# Exploring a nanobody interface on a SPOR domain-containing protein

The surface this nanobody covers joins a few β-strands to a neighbouring helix, mixing hydrophobic side chains with polar and charged ones. It belongs to a SPOR domain-containing protein from Longispora fulva.

Target sequence: MTEIARFWNGRLDDAARAEVFIRRHPNGTFEVQATVAGKNRLVEHLTRQRAEALAAALTAGSGWRRVAPARLSR

Starting nanobody: QVQLVESGGGSVQAGGSLRLSCAASGNTDNIKYMGWFRQGPGKEREGVASILRVFGVTYYTDSVKGRFTISQDNAKNTIYLQMNSLKPEDTAMYFCAGDLSADSDGLLPSDYNYWGRGTQVTVSS

A model of the two together, with the target as the first chain:
């Protein structure tokens, strides 16, 4: 499973911090995760197009920025 | 199996408001979208509003934007449709529906797996 995209709402304090992730599974399907104040919510079994549209909807607010995805170790 | 039961329909004058409820029971954990659909006299069933339950992301057909609001109470397995500024053209049988796939646009009737029996909304001029 590969992280394709990561978004951050620009907030540093834990209670307000939110992130959104797009991940690709080995079977070619995608998932979107939102983490808000350390709590995760997840939707799976998406096409790439649907995953990107959902992430855009979740990150439409001010302060959101796309950041570098997590790097896999060798 | 999933069962969907609508309530809150009725008759109102144009400009009025109604609130519809849809209670889901049975094996509901796999329902990804819930939505409201309507069918007016002599018309095809059309999407009105839907919600992707995990994230609370909502979708609306253009004719109801700004007037209707879909919401959910996941503790009660219930969705609502608050209908404000009602018009005679909103007159229809309103149906609750559940879709098992997250990979849909949420407003296409053909994507939905489970359907309620409907509740009538009538808006007089």

All structures and outcomes here are computed predictions, not measurements. Numbering runs sequentially along each chain, without an antibody scheme. Substitutions are always in the nanobody, whose binding loops are CDR1, CDR2 and CDR3. Each mutant is built on and compared with the current lead, initially the starting design.

## Val54Leu+Tyr59Ile+Asp103Leu

Problem: In CDR2, Val54 rests against target Arg41 and Val43, and Tyr59 grazes target Arg50. In CDR3, Asp103 contacts target Leu46, Thr47 and Arg50, hydrogen-bonding to Thr47's side chain and backbone. What happens with aliphatic replacements?

Solution: The mutant is a much poorer predicted binder, with no reliable placement on the target. Leucine cannot make Asp103's side-chain hydrogen bonds, a plausible cause, though the other substitutions may contribute.

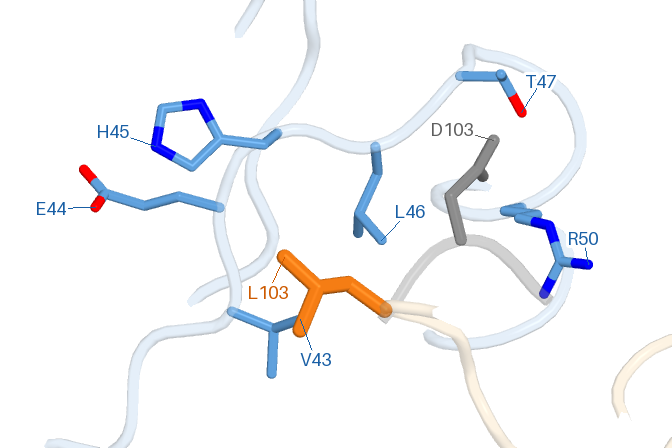
Asp103Leu near target Leu46, Thr47 and Arg50, with the old side chain gray, the new one orange and target residues blue. Each close-up shows one of several predicted models, with close polar atoms joined by dashes; a bond that most other predictions lack is treated as absent in the text.

## Phe55Ile+Tyr59Gln

Problem: Phe55 in CDR2 lies against target Val32, Ala34, Arg41, Leu42, Val43, Leu54 and Leu58, while Tyr59 is peripheral. How do nonaromatic replacements fare?

Solution: They are predicted to be strongly deleterious, leaving the binding mode uncertain. Branched isoleucine probably cannot fill the space between strands and helix as a flat ring does.

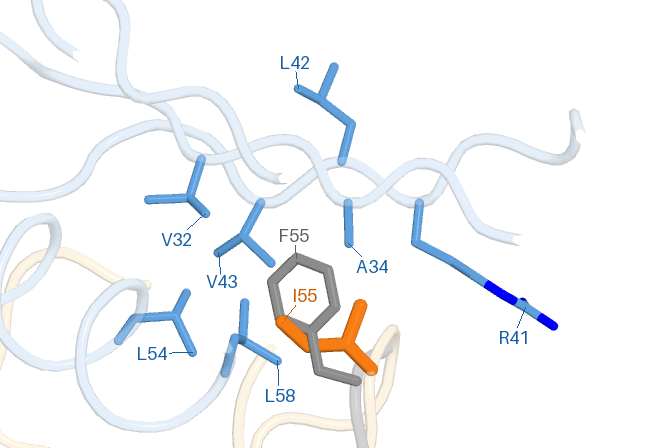
Phe55Ile among target Val32, Ala34, Val43 and Leu58.

## Arg53Thr+Val54Ser+Asp103Gly

Problem: Arg53 in CDR2 has no stable target contact, Val54 meets the target's strands, and Asp103 bonds to target Thr47. What does shrinking all three do?

Solution: Predicted binding is far poorer, and no convincing complex forms. Serine offers less nonpolar surface and glycine has no side chain for hydrogen bonding, so both loops may lose their grip.

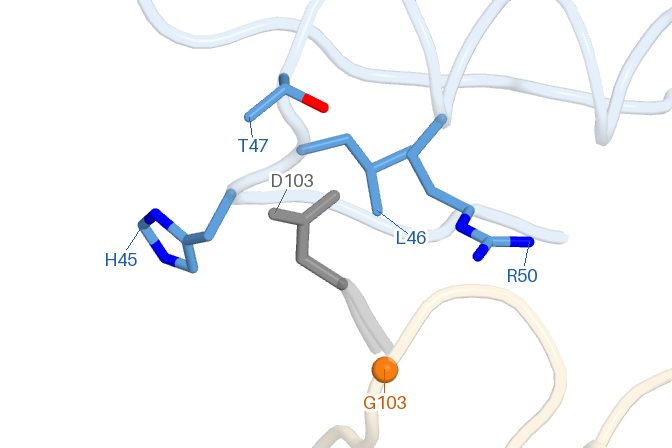
Asp103Gly, overlaid on the lead's pose, near target Thr47 and Arg50.

## Val54Tyr+Asp103Ser+Ser104Gln

Problem: Val54 touches target Arg41 and Val43, Asp103 bonds to target Thr47, and the backbone of CDR3's Ser104 bonds to target Arg50. Can other hydrogen-bonding side chains serve?

Solution: This set is predicted to be highly deleterious, and its docking is unresolved. Serine at 103 lacks aspartate's reach and charge, while tyrosine might crowd the strands.

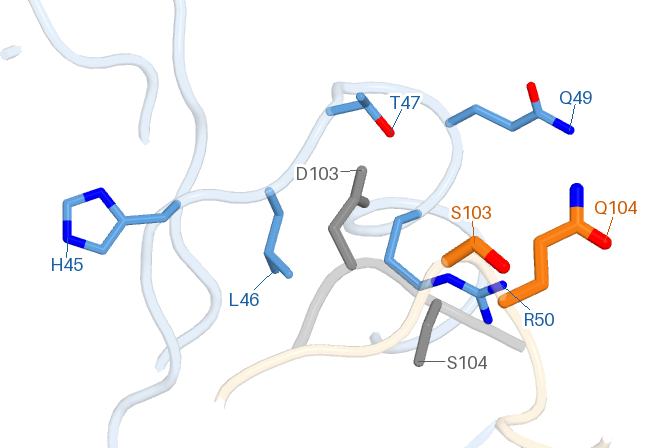
Asp103Ser+Ser104Gln, overlaid on the lead's pose, near target Thr47, Gln49 and Arg50.

## Val54Asp+Asp103Tyr

Problem: Val54 sits by target Arg41 and Val43, and Asp103 by target Thr47. What if the acid appears at 54 and a ring at 103?

Solution: The result is a far poorer predicted binder with no dependable pose. Aspartate could in principle pair with target Arg41, but may suit Val43 badly, and tyrosine removes the carboxylate facing Thr47.

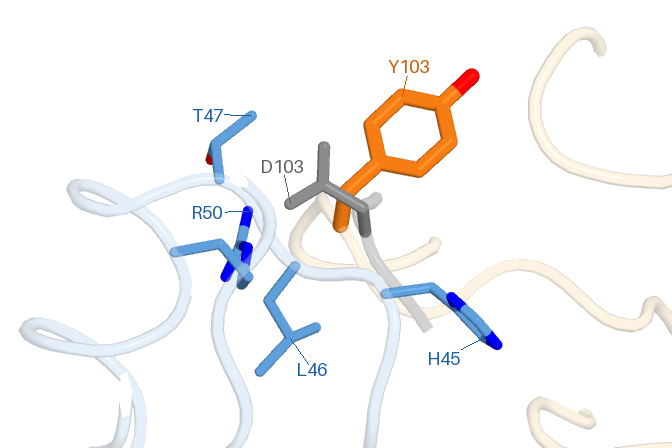
Asp103Tyr, overlaid on the lead's pose, near target Leu46, Thr47 and Arg50.

## Phe55Asn+Ala102Trp+Asp105Ser

Problem: Phe55 fills the hydrophobic patch. In CDR3, Ala102 skims target Val43, Glu44, Leu46 and Arg50, and Asp105 brushes Arg50. What follows from moving aromatic bulk to CDR3?

Solution: The predicted effect is severely deleterious, and the nanobody finds no clear position. Polar asparagine is probably a poor partner for the patch, and tryptophan may not fit at 102.

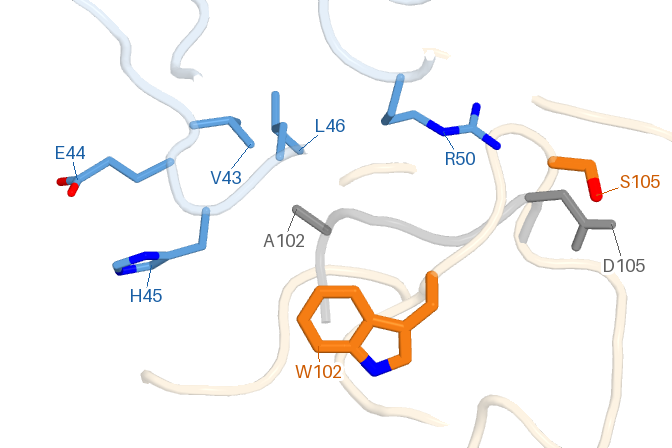
Ala102Trp+Asp105Ser, overlaid on the lead's pose, near target Val43, Leu46 and Arg50.

## Ile31Val+Pro109Ala

Problem: Neither Ile31 in CDR1 nor Pro109 in CDR3 consistently touches the target. Does trimming them matter?

Solution: The pair is predicted to be beneficial and becomes the current lead. Neither new residue makes a steady contact, so contacts do not explain the gain. Altered loop shape is one possibility.

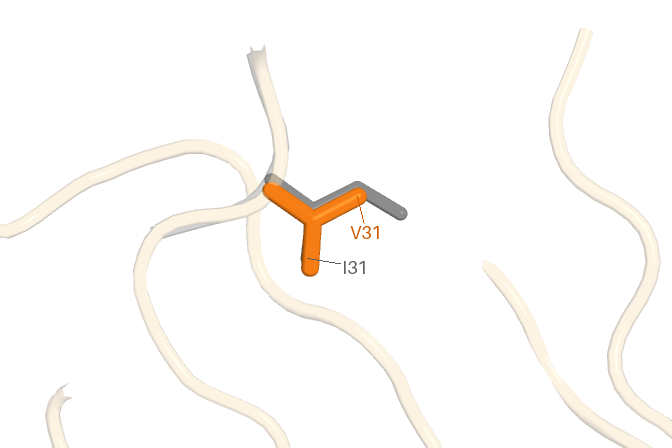
Ile31Val, with no target residue close enough to be drawn.

## Val57Leu+Asp99Leu+Asp103Glu

Problem: Val57 in CDR2 touches target Leu58, Asp99 in CDR3 has no lasting contact, and Asp103 bonds to target Thr47. What comes of lengthening 57 and 103 while making 99 nonpolar?

Solution: This is a better predicted binder, and all three substitutions carry forward. Leu57 reaches target Ala57 as well as Leu58, while Leu99 remains out of contact. Glu103 keeps both hydrogen bonds to target Thr47 and still leans on Arg50, though no longer on Leu46. Nanobody Tyr33 and the Ala102 backbone gain hydrogen bonds to target Arg50. Extra reach with conserved chemistry may help, but no single substitution can be credited.

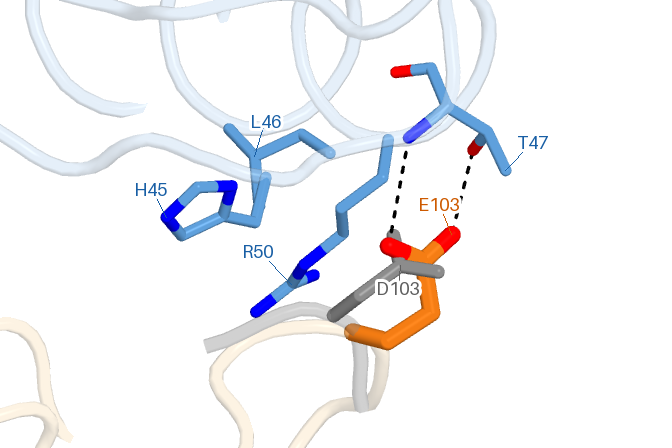
Asp103Glu near target Leu46, Thr47 and Arg50.

## Phe55His+Ser104Asn

Problem: Phe55 now contacts target Val32, Ala34, Arg41, Leu42, Val43 and Leu58, and Ser104's backbone bonds to target Arg50. How do a polar ring and an amide compare?

Solution: They give a much poorer predicted binder whose orientation is uncertain. Histidine is flat, but probably too small and polar for this patch. Asn104 may also disturb CDR3.

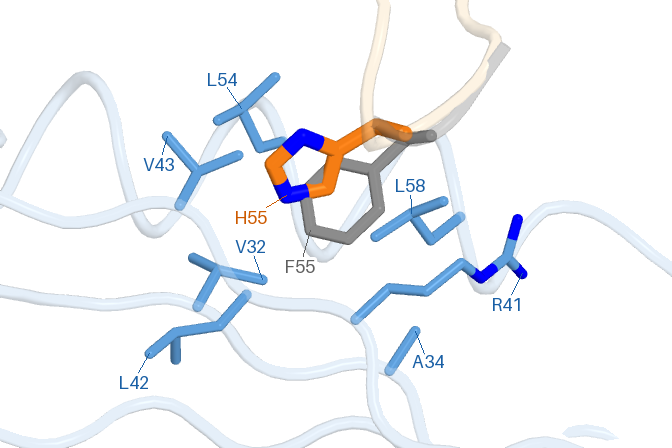
Phe55His, overlaid on the lead's pose, among target Val32, Ala34, Val43 and Leu58.

## Phe55Trp+Glu103Ser

Problem: Phe55 occupies the hydrophobic patch, and Glu103 bonds to target Thr47. What about a larger ring with a shorter polar residue?

Solution: The combination is predicted to be strongly deleterious, yielding no trustworthy complex. Tryptophan may be too wide, and serine again removes the acid at 103.

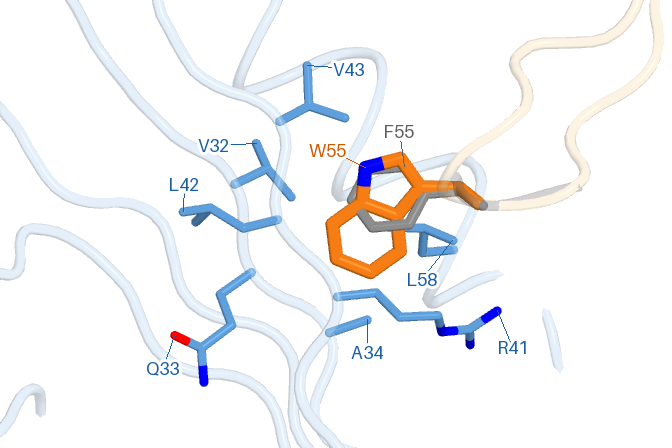
Phe55Trp, overlaid on the lead's pose, among target Val32, Ala34, Arg41 and Leu58.

## Leu52Ser+Ser104Gly

Problem: Leu52 in CDR2 rests on target Leu54, and Ser104 bonds to target Arg50 through its backbone. What do smaller residues do here?

Solution: Predicted binding becomes far poorer, without a settled pose. Serine likely gives up the leucine-to-leucine packing. Glycine retains the backbone atoms but could loosen the loop.

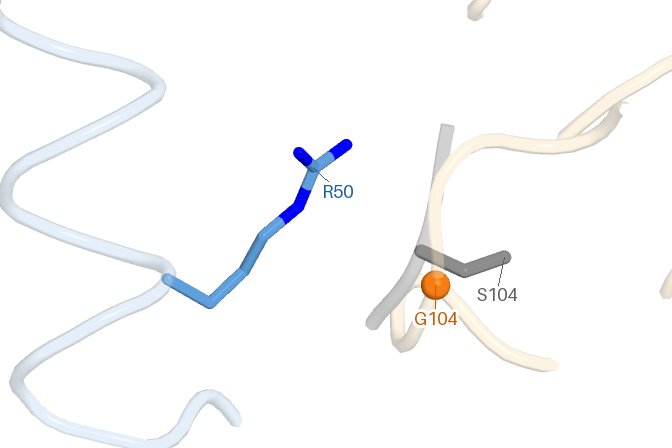
Ser104Gly, overlaid on the lead's pose, beside target Arg50.

## Tyr33Val+Asp105Arg

Problem: Tyr33 in CDR1 hydrogen-bonds to target Arg50, which Asp105 only brushes. What happens on removing that hydroxyl and reversing the charge at 105?

Solution: The mutant is a much better predicted binder and takes over as the current lead. Val33 has no steady target contact, and Arg105 merely grazes Arg50. The contacts do not account for the gain, but the Tyr33 hydrogen bond appears dispensable in this setting.

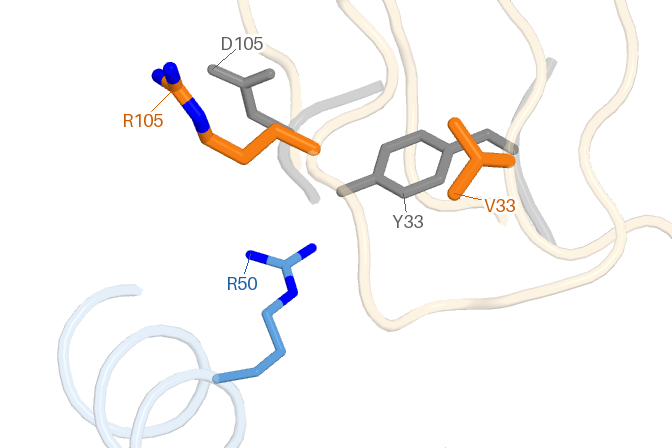
Tyr33Val+Asp105Arg near target Arg50.

## Leu52Lys+Phe55Trp+Ala102Val

Problem: Leu52 meets target Leu54, Phe55 sits in the hydrophobic patch, and Ala102's backbone bonds to target Arg50. How do a charge and added bulk fare?

Solution: Together they are predicted to be highly deleterious, with no credible docking. Lysine puts charge beside a nonpolar partner, and the larger residues at 55 and 102 may crowd the interface.

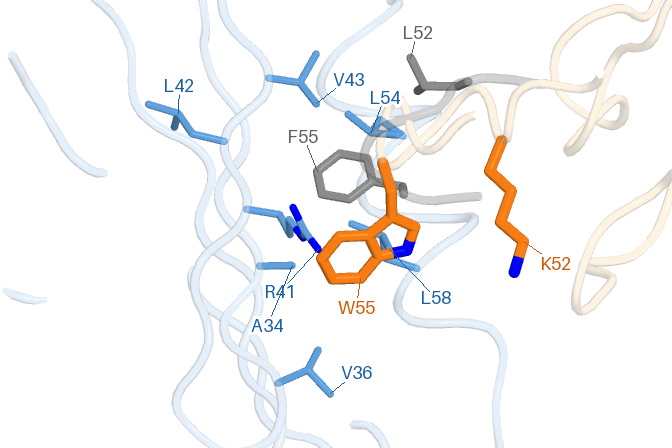
Leu52Lys+Phe55Trp near target Ala34, Val43, Leu54 and Leu58.

## Leu52Asn+Leu57Phe

Problem: Leu52 and Leu57 lie along the target's helix, the first against Leu54 and the second against Ala57 and Leu58. What do an amide and a ring change?

Solution: The mutant is a far poorer predicted binder, and its pose shifts. Asn52 only skims target Leu58, while Phe57 contacts target Val20, Ala34, Val36, Leu58 and Trp64. Nanobody Phe55 gains target Leu54, Tyr59 bonds to the backbone of target Leu58, and Glu103 forms a salt bridge with target Arg50. However, Val54 loses target Arg41 and Val43, and Phe55 loses target Val32. The new contacts apparently cannot replace the original fit against the strands.

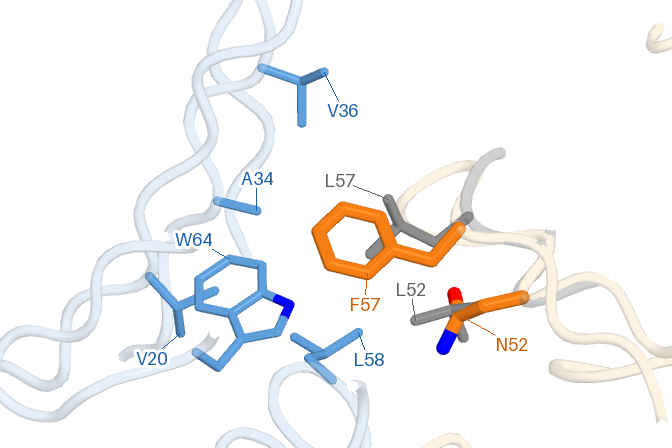
Leu52Asn+Leu57Phe, with the old binder overlaid on the new pose, near target Val20, Val36, Leu58 and Trp64.

## Leu57Asn+Glu103Tyr+Ser104Asp

Problem: Leu57 touches target Ala57 and Leu58. Glu103 bonds to target Thr47 and, through its backbone, to Arg50, which Ser104 now only grazes. What if the acid moves one position along and 57 turns polar?

Solution: The predicted effect is strongly deleterious, and the binding mode is unresolved. Asp104 probably cannot stand in for the acid at 103, and asparagine is a poor match for the nonpolar helix surface.

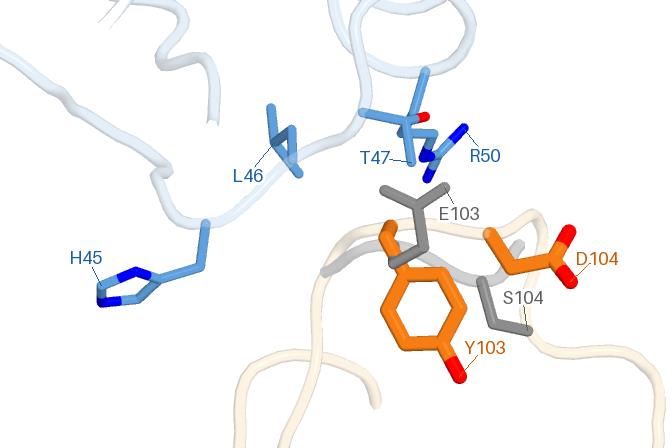
Glu103Tyr+Ser104Asp, overlaid on the lead's pose, near target Thr47 and Arg50.

## Phe55Leu+Ala102Leu

Problem: Phe55 spans the hydrophobic patch, and Ala102's backbone bonds to target Arg50. Does leucine suit these positions?

Solution: This is a much poorer predicted binder, lacking a reliable pose. Hydrophobicity alone may not replace the ring's shape, and leucine could be too bulky at 102.

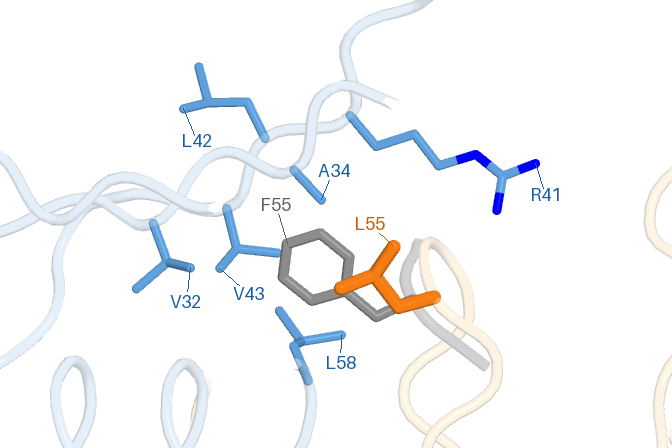
Phe55Leu, overlaid on the lead's pose, among target Val32, Ala34, Val43 and Leu58.

## What the predictions favor

The best design carries Ile31Val+Tyr33Val+Val57Leu+Asp99Leu+Asp103Glu+Asp105Arg+Pro109Ala. It is a far better predicted binder than the start, with a confidently modelled interface.

Final nanobody: QVQLVESGGGSVQAGGSLRLSCAASGNTDNVKVMGWFRQGPGKEREGVASILRVFGLTYYTDSVKGRFTISQDNAKNTIYLQMNSLKPEDTAMYFCAGLLSAESRGLLASDYNYWGRGTQVTVSS

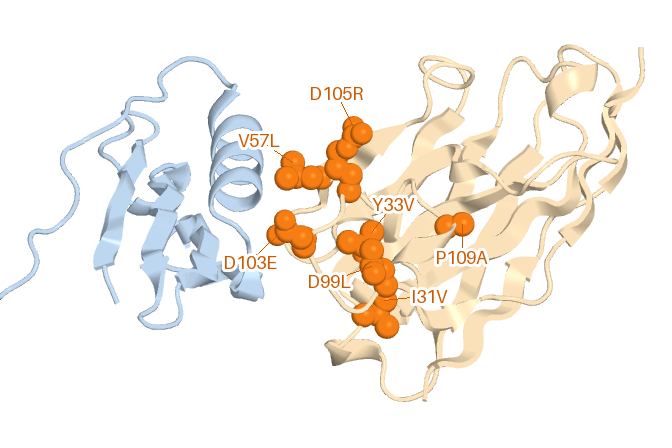
The final complex, with the target pale blue, the nanobody pale orange and side chains that differ from the start as orange spheres.

The predictions favor a hydrophobic CDR2. Phe55 sits between the target's strands and helix, flanked by Val54 on target Arg41 and Val43, Leu52 on target Leu54, and Leu57 on target Ala57 and Leu58. In CDR3, they favor an acid at 103, glutamate in the best design, bonding to target Thr47. Small residues at 102 and 104 accompany backbone hydrogen bonds from Ala102 and Glu103 to target Arg50. Positions with little or no target contact also deserve exploration, since every improved mutant changed at least one.

Because substitutions always came in groups, individual roles remain inferences. With that caution, the predictions argue against replacing Phe55 or Val54, placing polar residues at 52 or 57, enlarging Ala102, or giving up the carboxylate at 103.